# Side-chain swaps in a minibinder against a TaqI-like specificity domain

The starting design was a helical minibinder of 64 residues, and modelling could not place it reliably on its target, a bacterial TaqI-like C-terminal specificity domain-containing protein.

Target sequence: MIRRRGIRVQYICGLLNSKLLDFYFKIVTTTFNSGYFAANKQYVEKLPIRTINFSDPADVARHDRMVALVQSMLTLHKQSAAARLPDEKERITRQIQTTDRQIDKLVYQLYNLTPAEIAIVEGSS

Starting binder sequence: QESLAEKFAKMSKEEQRKLFKKRFPDISDEDFELFLELFKFYLKSGGKGYKNFDGLFYLLFKDQ

All structures and outcomes here were computed, so the verdicts reflect predictions and not measured binding. Each round applied a few swaps to the reference, meaning the best binder up to that point, and was judged against it.

## Round 1: S45→Q and L56→I

The swaps S45→Q and L56→I were expected to enhance affinity, and the variant became the reference. The binder now had a defined position. Q45, in its third helix, lay against target H77 and hydrogen-bonded to it, while the branched, nonpolar I56, in its fourth helix, met target L16. Either contact may have helped to seat the binder.

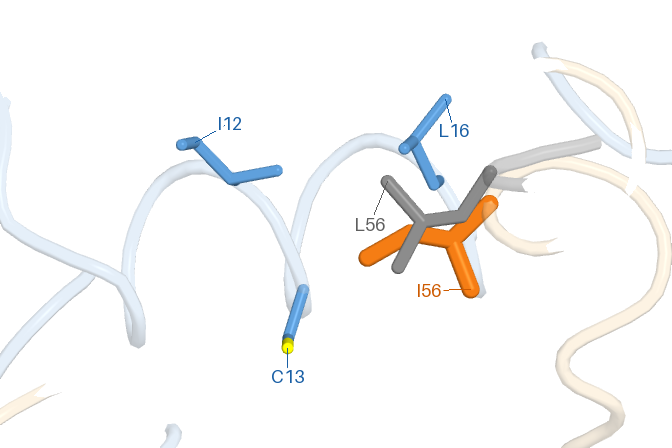
L56→I beside target I12, C13 and L16, with the old side chain in gray, the new one in orange and target residues in blue. These views use one predicted model apiece and draw its polar contacts as dashes; the description keeps to bonds found in a majority of the models.

## Round 2: L38→M and G55→N

Together, L38→M and G55→N were expected to enhance affinity greatly, and both were kept. In the third helix, M38 touched target C13 and L74, as leucine had. In the fourth, glycine had only grazed target F25, whereas N55 rested on target L16 and F25 and hydrogen-bonded to the L16 backbone. Binder Y58 also reached target T29. The added side chain at position 55 seemed the likelier contributor, although neither swap was tested alone.

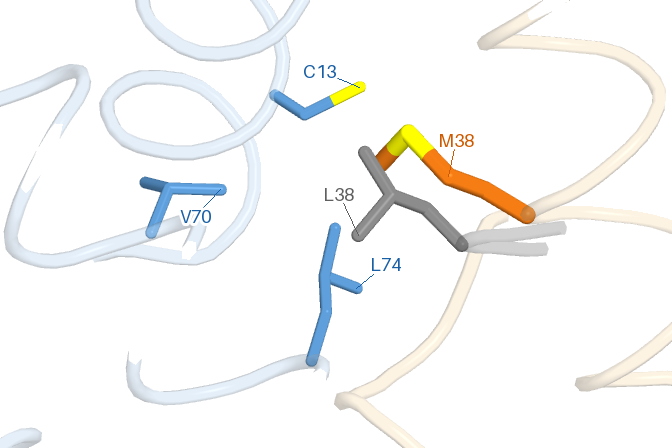
L38→M beside target C13, V70 and L74.

## Round 3: F41→L and L59→F

The pair F41→L and L59→F was expected to reduce affinity and was discarded. F41, in the binder's third helix, had spanned target H77, K78 and A81, but the smaller leucine missed A81. In the fourth helix, F59 kept target L16 while exchanging target F25 for I49. Either loss could have mattered.

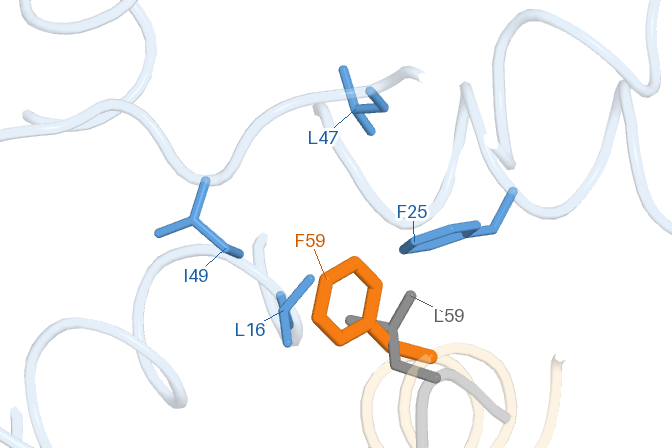
L59→F among target L16, F25, L47 and I49.

## Round 4: F41→H, K51→R and L59→F

Reduced affinity was predicted for F41→H, K51→R and L59→F, so the reference stood. The more polar H41 touched only target K78. In the fourth helix, R51 kept lysine's contacts with target N17 and D100 and added a salt bridge to target D104. F59 retained leucine's partners, and the backbone of binder G49 gained a hydrogen bond to target H77. The new polar contacts apparently could not offset costs elsewhere, plausibly at position 41.

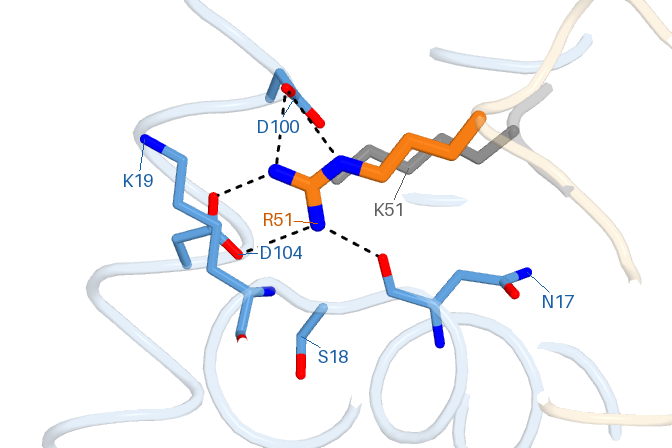
K51→R with target N17, S18, K19, D100 and D104.

## Round 5: D26→E, Y50→L and N52→F

Combining D26→E, Y50→L and N52→F was expected to enhance affinity, giving a new reference. In the fourth helix, N52 had offered a backbone hydrogen bond to target N17; F52 instead lay across target C13, L16 and N17. In the binder's loops, E26 brushed target I7, and L50 kept target L74 and H77 while giving up tyrosine's reach to N17, V70 and M73.

Binder F35 and M38 also left target C13, and binder E37 lost its salt bridge to target K78. Burial of nonpolar surface under the new ring may have outweighed these losses.

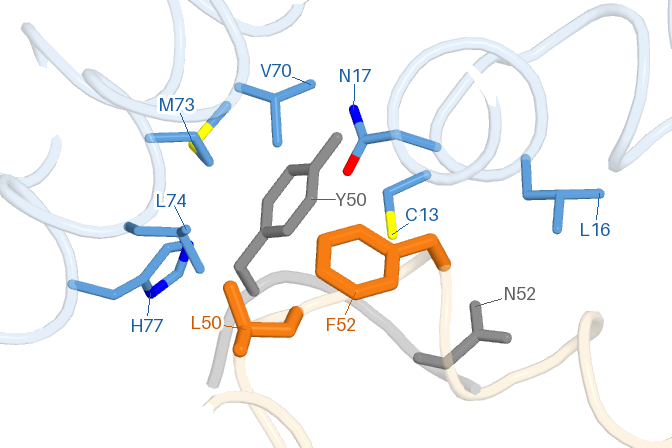
Y50→L and N52→F with target C13, L16, N17, V70, M73, L74 and H77.

## Round 6: M11→L and Y58→F

Predicted affinity was about the same with M11→L and Y58→F, and neither was adopted. Binder loop position 11 had no lasting target contact in either form. In the fourth helix, F58 kept target F25 and V28 and added V44, which binder K62 also reached. The tyrosine hydroxyl therefore appeared dispensable.

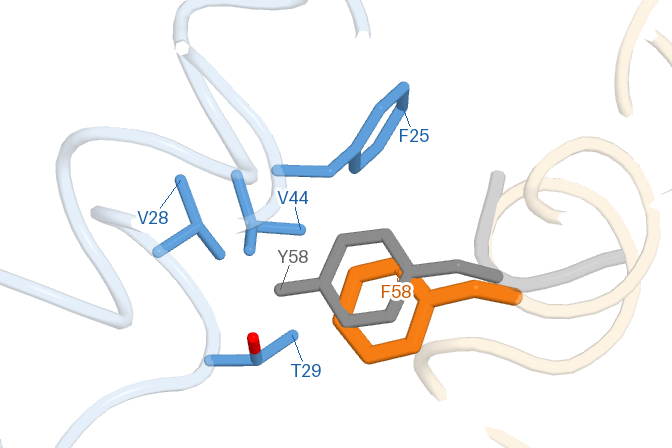
Y58→F beside target F25, V28, T29 and V44.

## Round 7: R23→Q and K40→N

R23→Q and K40→N were expected to leave affinity essentially unchanged, and the reference remained. R23, in the binder's second helix, had merely skimmed target I49, and Q23 made no persistent contact. Neither did either residue at position 40. Binder Y58 lost target V28 without evident cost.

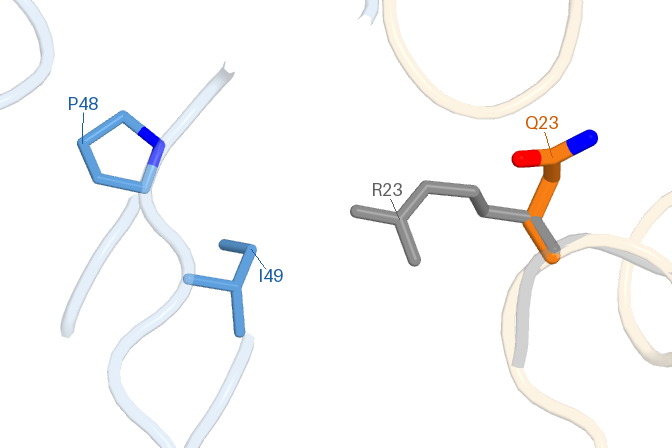
R23→Q near target P48 and I49.

## Round 8: F41→M, L50→E and I56→V

The set F41→M, L50→E and I56→V was expected to reduce affinity sharply and was rejected. M41 traded target A81 for L74, V56 still met target L16, and E50 lost leucine's hold on target L74 and H77. The binder shifted, separating its I27 from target I7 and its K51 from target N17 and D100. A carboxylate is costly to bury and probably suited the leucine site poorly, though the other swaps may have contributed.

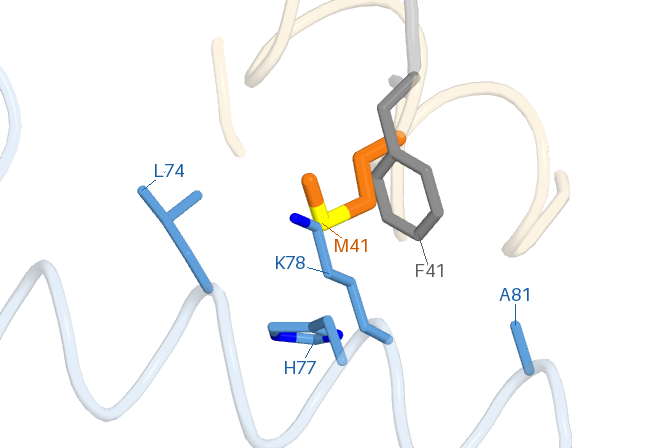
F41→M against target L74, H77, K78 and A81.

## Round 9: F41→W and F52→Q

A large reduction in affinity was predicted for F41→W with F52→Q, and both were dropped. Despite its size, W41 missed target A81, while the polar Q52 kept only target N17. The binder moved: its F35 and M38 regained target C13, but I27 left target I7 and L50 left target L74. The result suggested that extra bulk at position 41 could not substitute for the fit of the two phenylalanines.

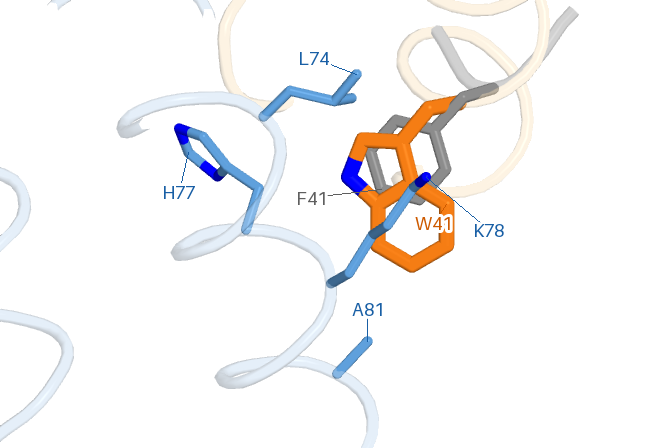
F41→W against target L74, H77, K78 and A81.

## Round 10: L50→F, K51→W and Y58→M

L50→F, K51→W and Y58→M were expected to reduce affinity and were not kept. F50 exchanged target L74 for M73, the uncharged W51 forfeited the salt bridge to target D100, and M58 held target F25 but not V28. Binder F41 and F52 also lost target A81 and L16, respectively. New hydrogen bonds to target L16 and N17 seemingly did not repay these scattered losses.

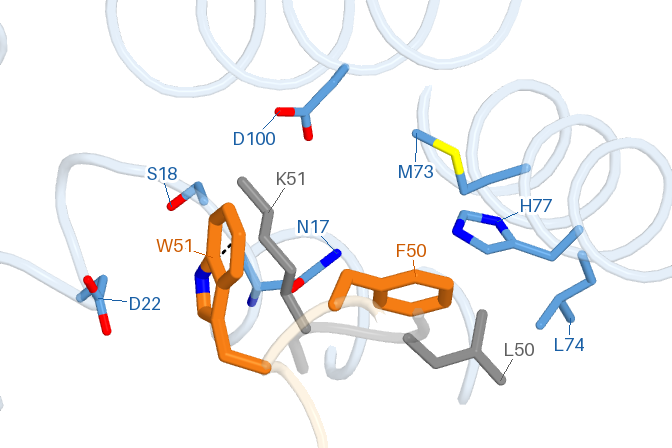
K51→W and L50→F with target N17, S18, D22, M73, L74, H77 and D100.

## Round 11: D31→E, F41→R and F52→V

With D31→E, F41→R and F52→V, expected affinity fell steeply, and the reference stayed. The variant could not be placed reliably, so only the old contacts offered clues. D31, in the binder's third helix, had formed a salt bridge with target R8 and a hydrogen bond to the backbone of target V9. The longer glutamate might have strained that geometry, but two interface rings were removed at the same time.

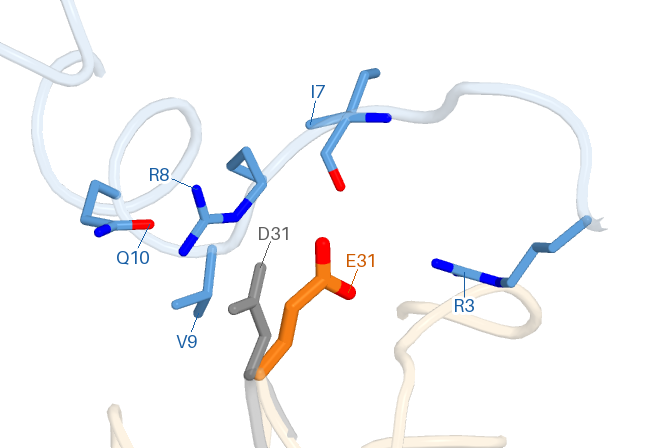
D31→E near target R3, I7, R8, V9 and Q10, with the variant overlaid on the reference pose.

## Round 12: F41→R and N55→G

F41→R and N55→G were expected to reduce affinity greatly and were set aside. No dependable binding position emerged. In the reference, N55 hydrogen-bonded to target D22 and leaned on target F25. Glycine lacks that side chain and tends to destabilize helices, while R41 may have brought a positive charge too near target K78.

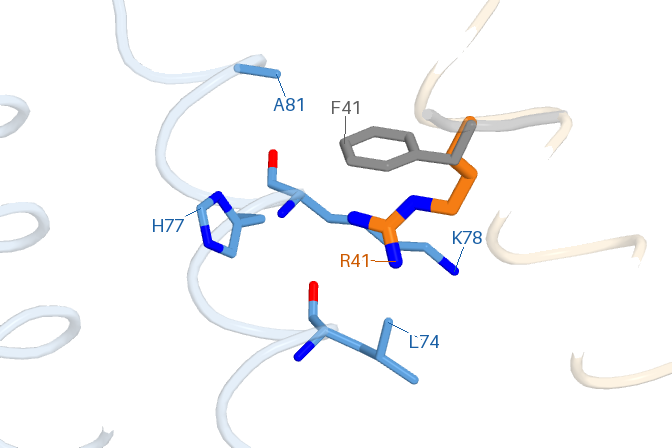
F41→R near target L74, H77, K78 and A81, with the variant overlaid on the reference pose.

## Round 13: D29→E, Y58→F and L60→I

Little change in affinity was predicted for D29→E, Y58→F and L60→I, and none was carried forward. Binder positions 29 and 60 had no stable target contact before or after. F58 stayed on target F25 and traded V28 for V44. Binder K62 met target E45, but binder D63 brought a like charge near that glutamate, possibly cancelling any gain.

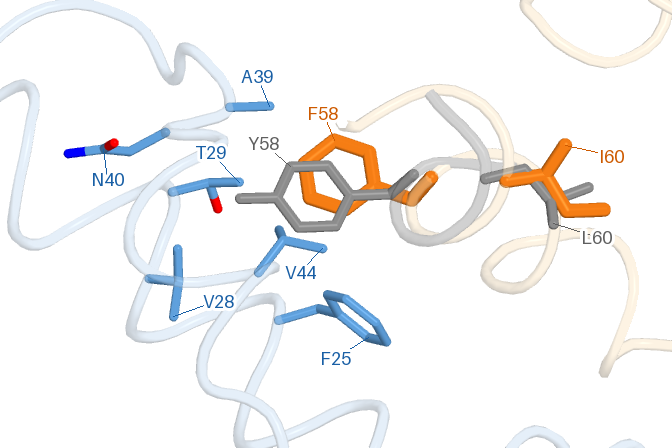
Y58→F and L60→I with target F25, V28, T29, A39, N40 and V44.

## Round 14: E26→D, D31→N and L50→E

Introducing E26→D, D31→N and L50→E was expected to reduce affinity severely, so the reference was retained. The variant had no trustworthy placement. E26 had been peripheral, making the other swaps likelier causes: neutral N31 could not form a salt bridge with target R8, and E50 put a charge where leucine had covered target L74 and H77.

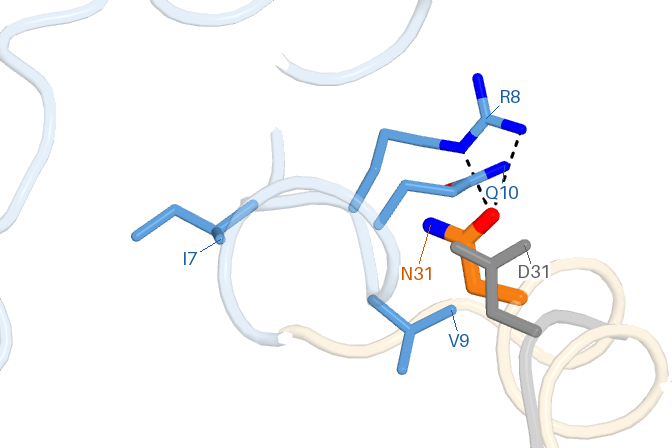
D31→N beside target I7, R8, V9 and Q10.

## Round 15: E26→D, Q45→S and F52→M

Much lower affinity was expected from E26→D, Q45→S and F52→M, which were rejected. The shorter D26 and S45 lost faint contacts with target I7 and A81, respectively, while M52 kept all of phenylalanine's partners. Binder K51 lost its salt bridge to target D100, although binder N55 gained a backbone partner in target L16. These changes did not fully explain so large a drop.

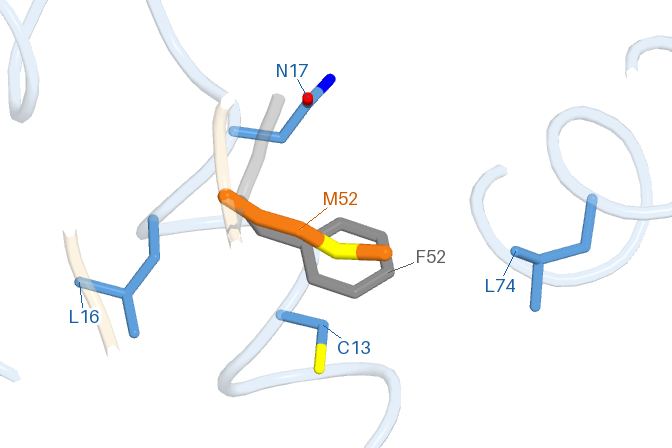
F52→M among target C13, L16, N17 and L74.

## Round 16: I27→S and Y58→W

I27→S and Y58→W were expected to reduce affinity greatly and were discarded. From a binder loop, I27 had nestled among target I7, R8, V9 and I12; the small, polar serine held none of them. W58, perhaps too bulky, lost target F25 and V28. Binder D31 also lost its hydrogen bond to target V9, and a restored salt bridge from binder E37 to target K78 evidently did not compensate.

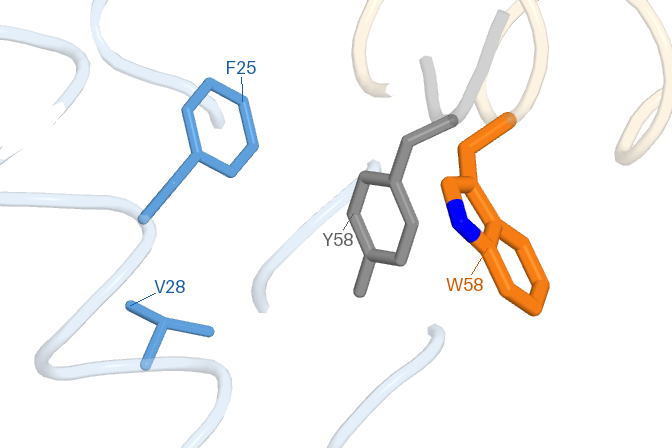
Y58→W beside target F25 and V28.

## Round 17: I27→P and S28→N

For I27→P with S28→N, the prediction was a large reduction in affinity, leaving the reference in place. Proline lost isoleucine's contacts, and neighbouring position 28 engaged the target in neither form. Binder F20 and F24 met target V9 and binder P25 met target I12, but binder L59 left target L16 and F25. Proline's restricted backbone may have reshaped the loop, with effects across the interface.

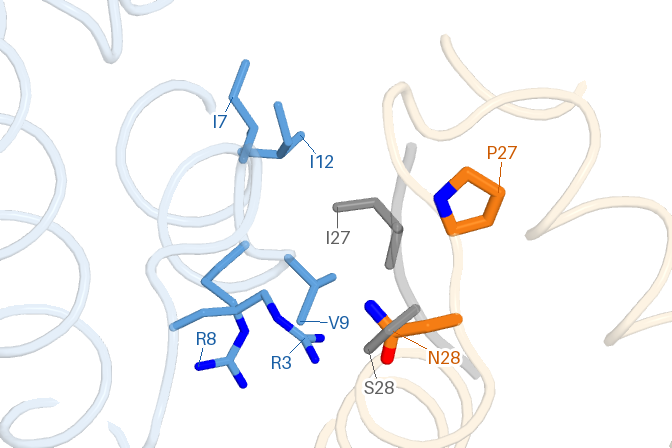
I27→P and S28→N with target R3, I7, R8, V9 and I12.

## The final design

The best design came from round 5 and carried D26→E, L38→M, S45→Q, Y50→L, N52→F, G55→N and L56→I. Its interface was confidently modelled, and its expected affinity was far above that of the start.

Final binder sequence: QESLAEKFAKMSKEEQRKLFKKRFPEISDEDFELFLEMFKFYLKQGGKGLKFFDNIFYLLFKDQ

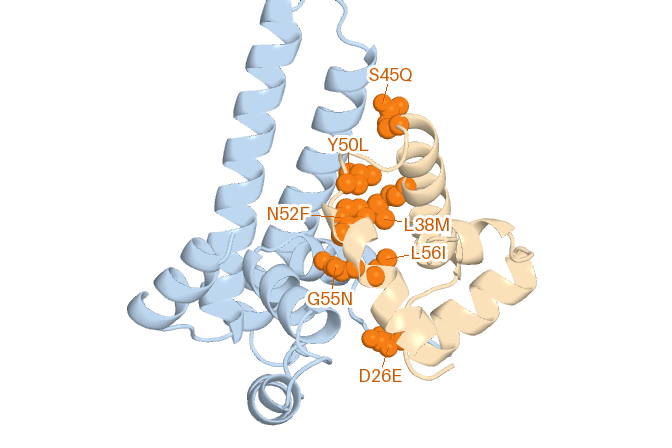
The final complex, with the target in pale blue, the binder in pale orange and side chains that differ from the start as orange spheres.

## What the target wants from a binder

The predictions favored nonpolar side chains on three target patches, although grouped swaps left each position's role an inference. Binder I27 covered target I7, V9 and I12. Binder M38, F41 and L50 lined the target helix bearing L74, H77, K78 and A81. Binder F52, I56, Y58 and L59 covered target C13, L16, F25 and V28, with phenylalanine also tolerated at position 58.

The favored polar residues had specific partners: binder D31 with target R8 and the V9 backbone, binder K51 with target D100, and binder N55 with target D22.

The predictions disfavored variants that replaced binder F41 or F52, altered D31, or placed glutamate at position 50, serine or proline at 27, glycine at 55, tryptophan at 51 or 58, or phenylalanine at 59. Overall, they favored well-fitted hydrophobic side chains, flanked by matched charges and hydrogen bonds, over added bulk.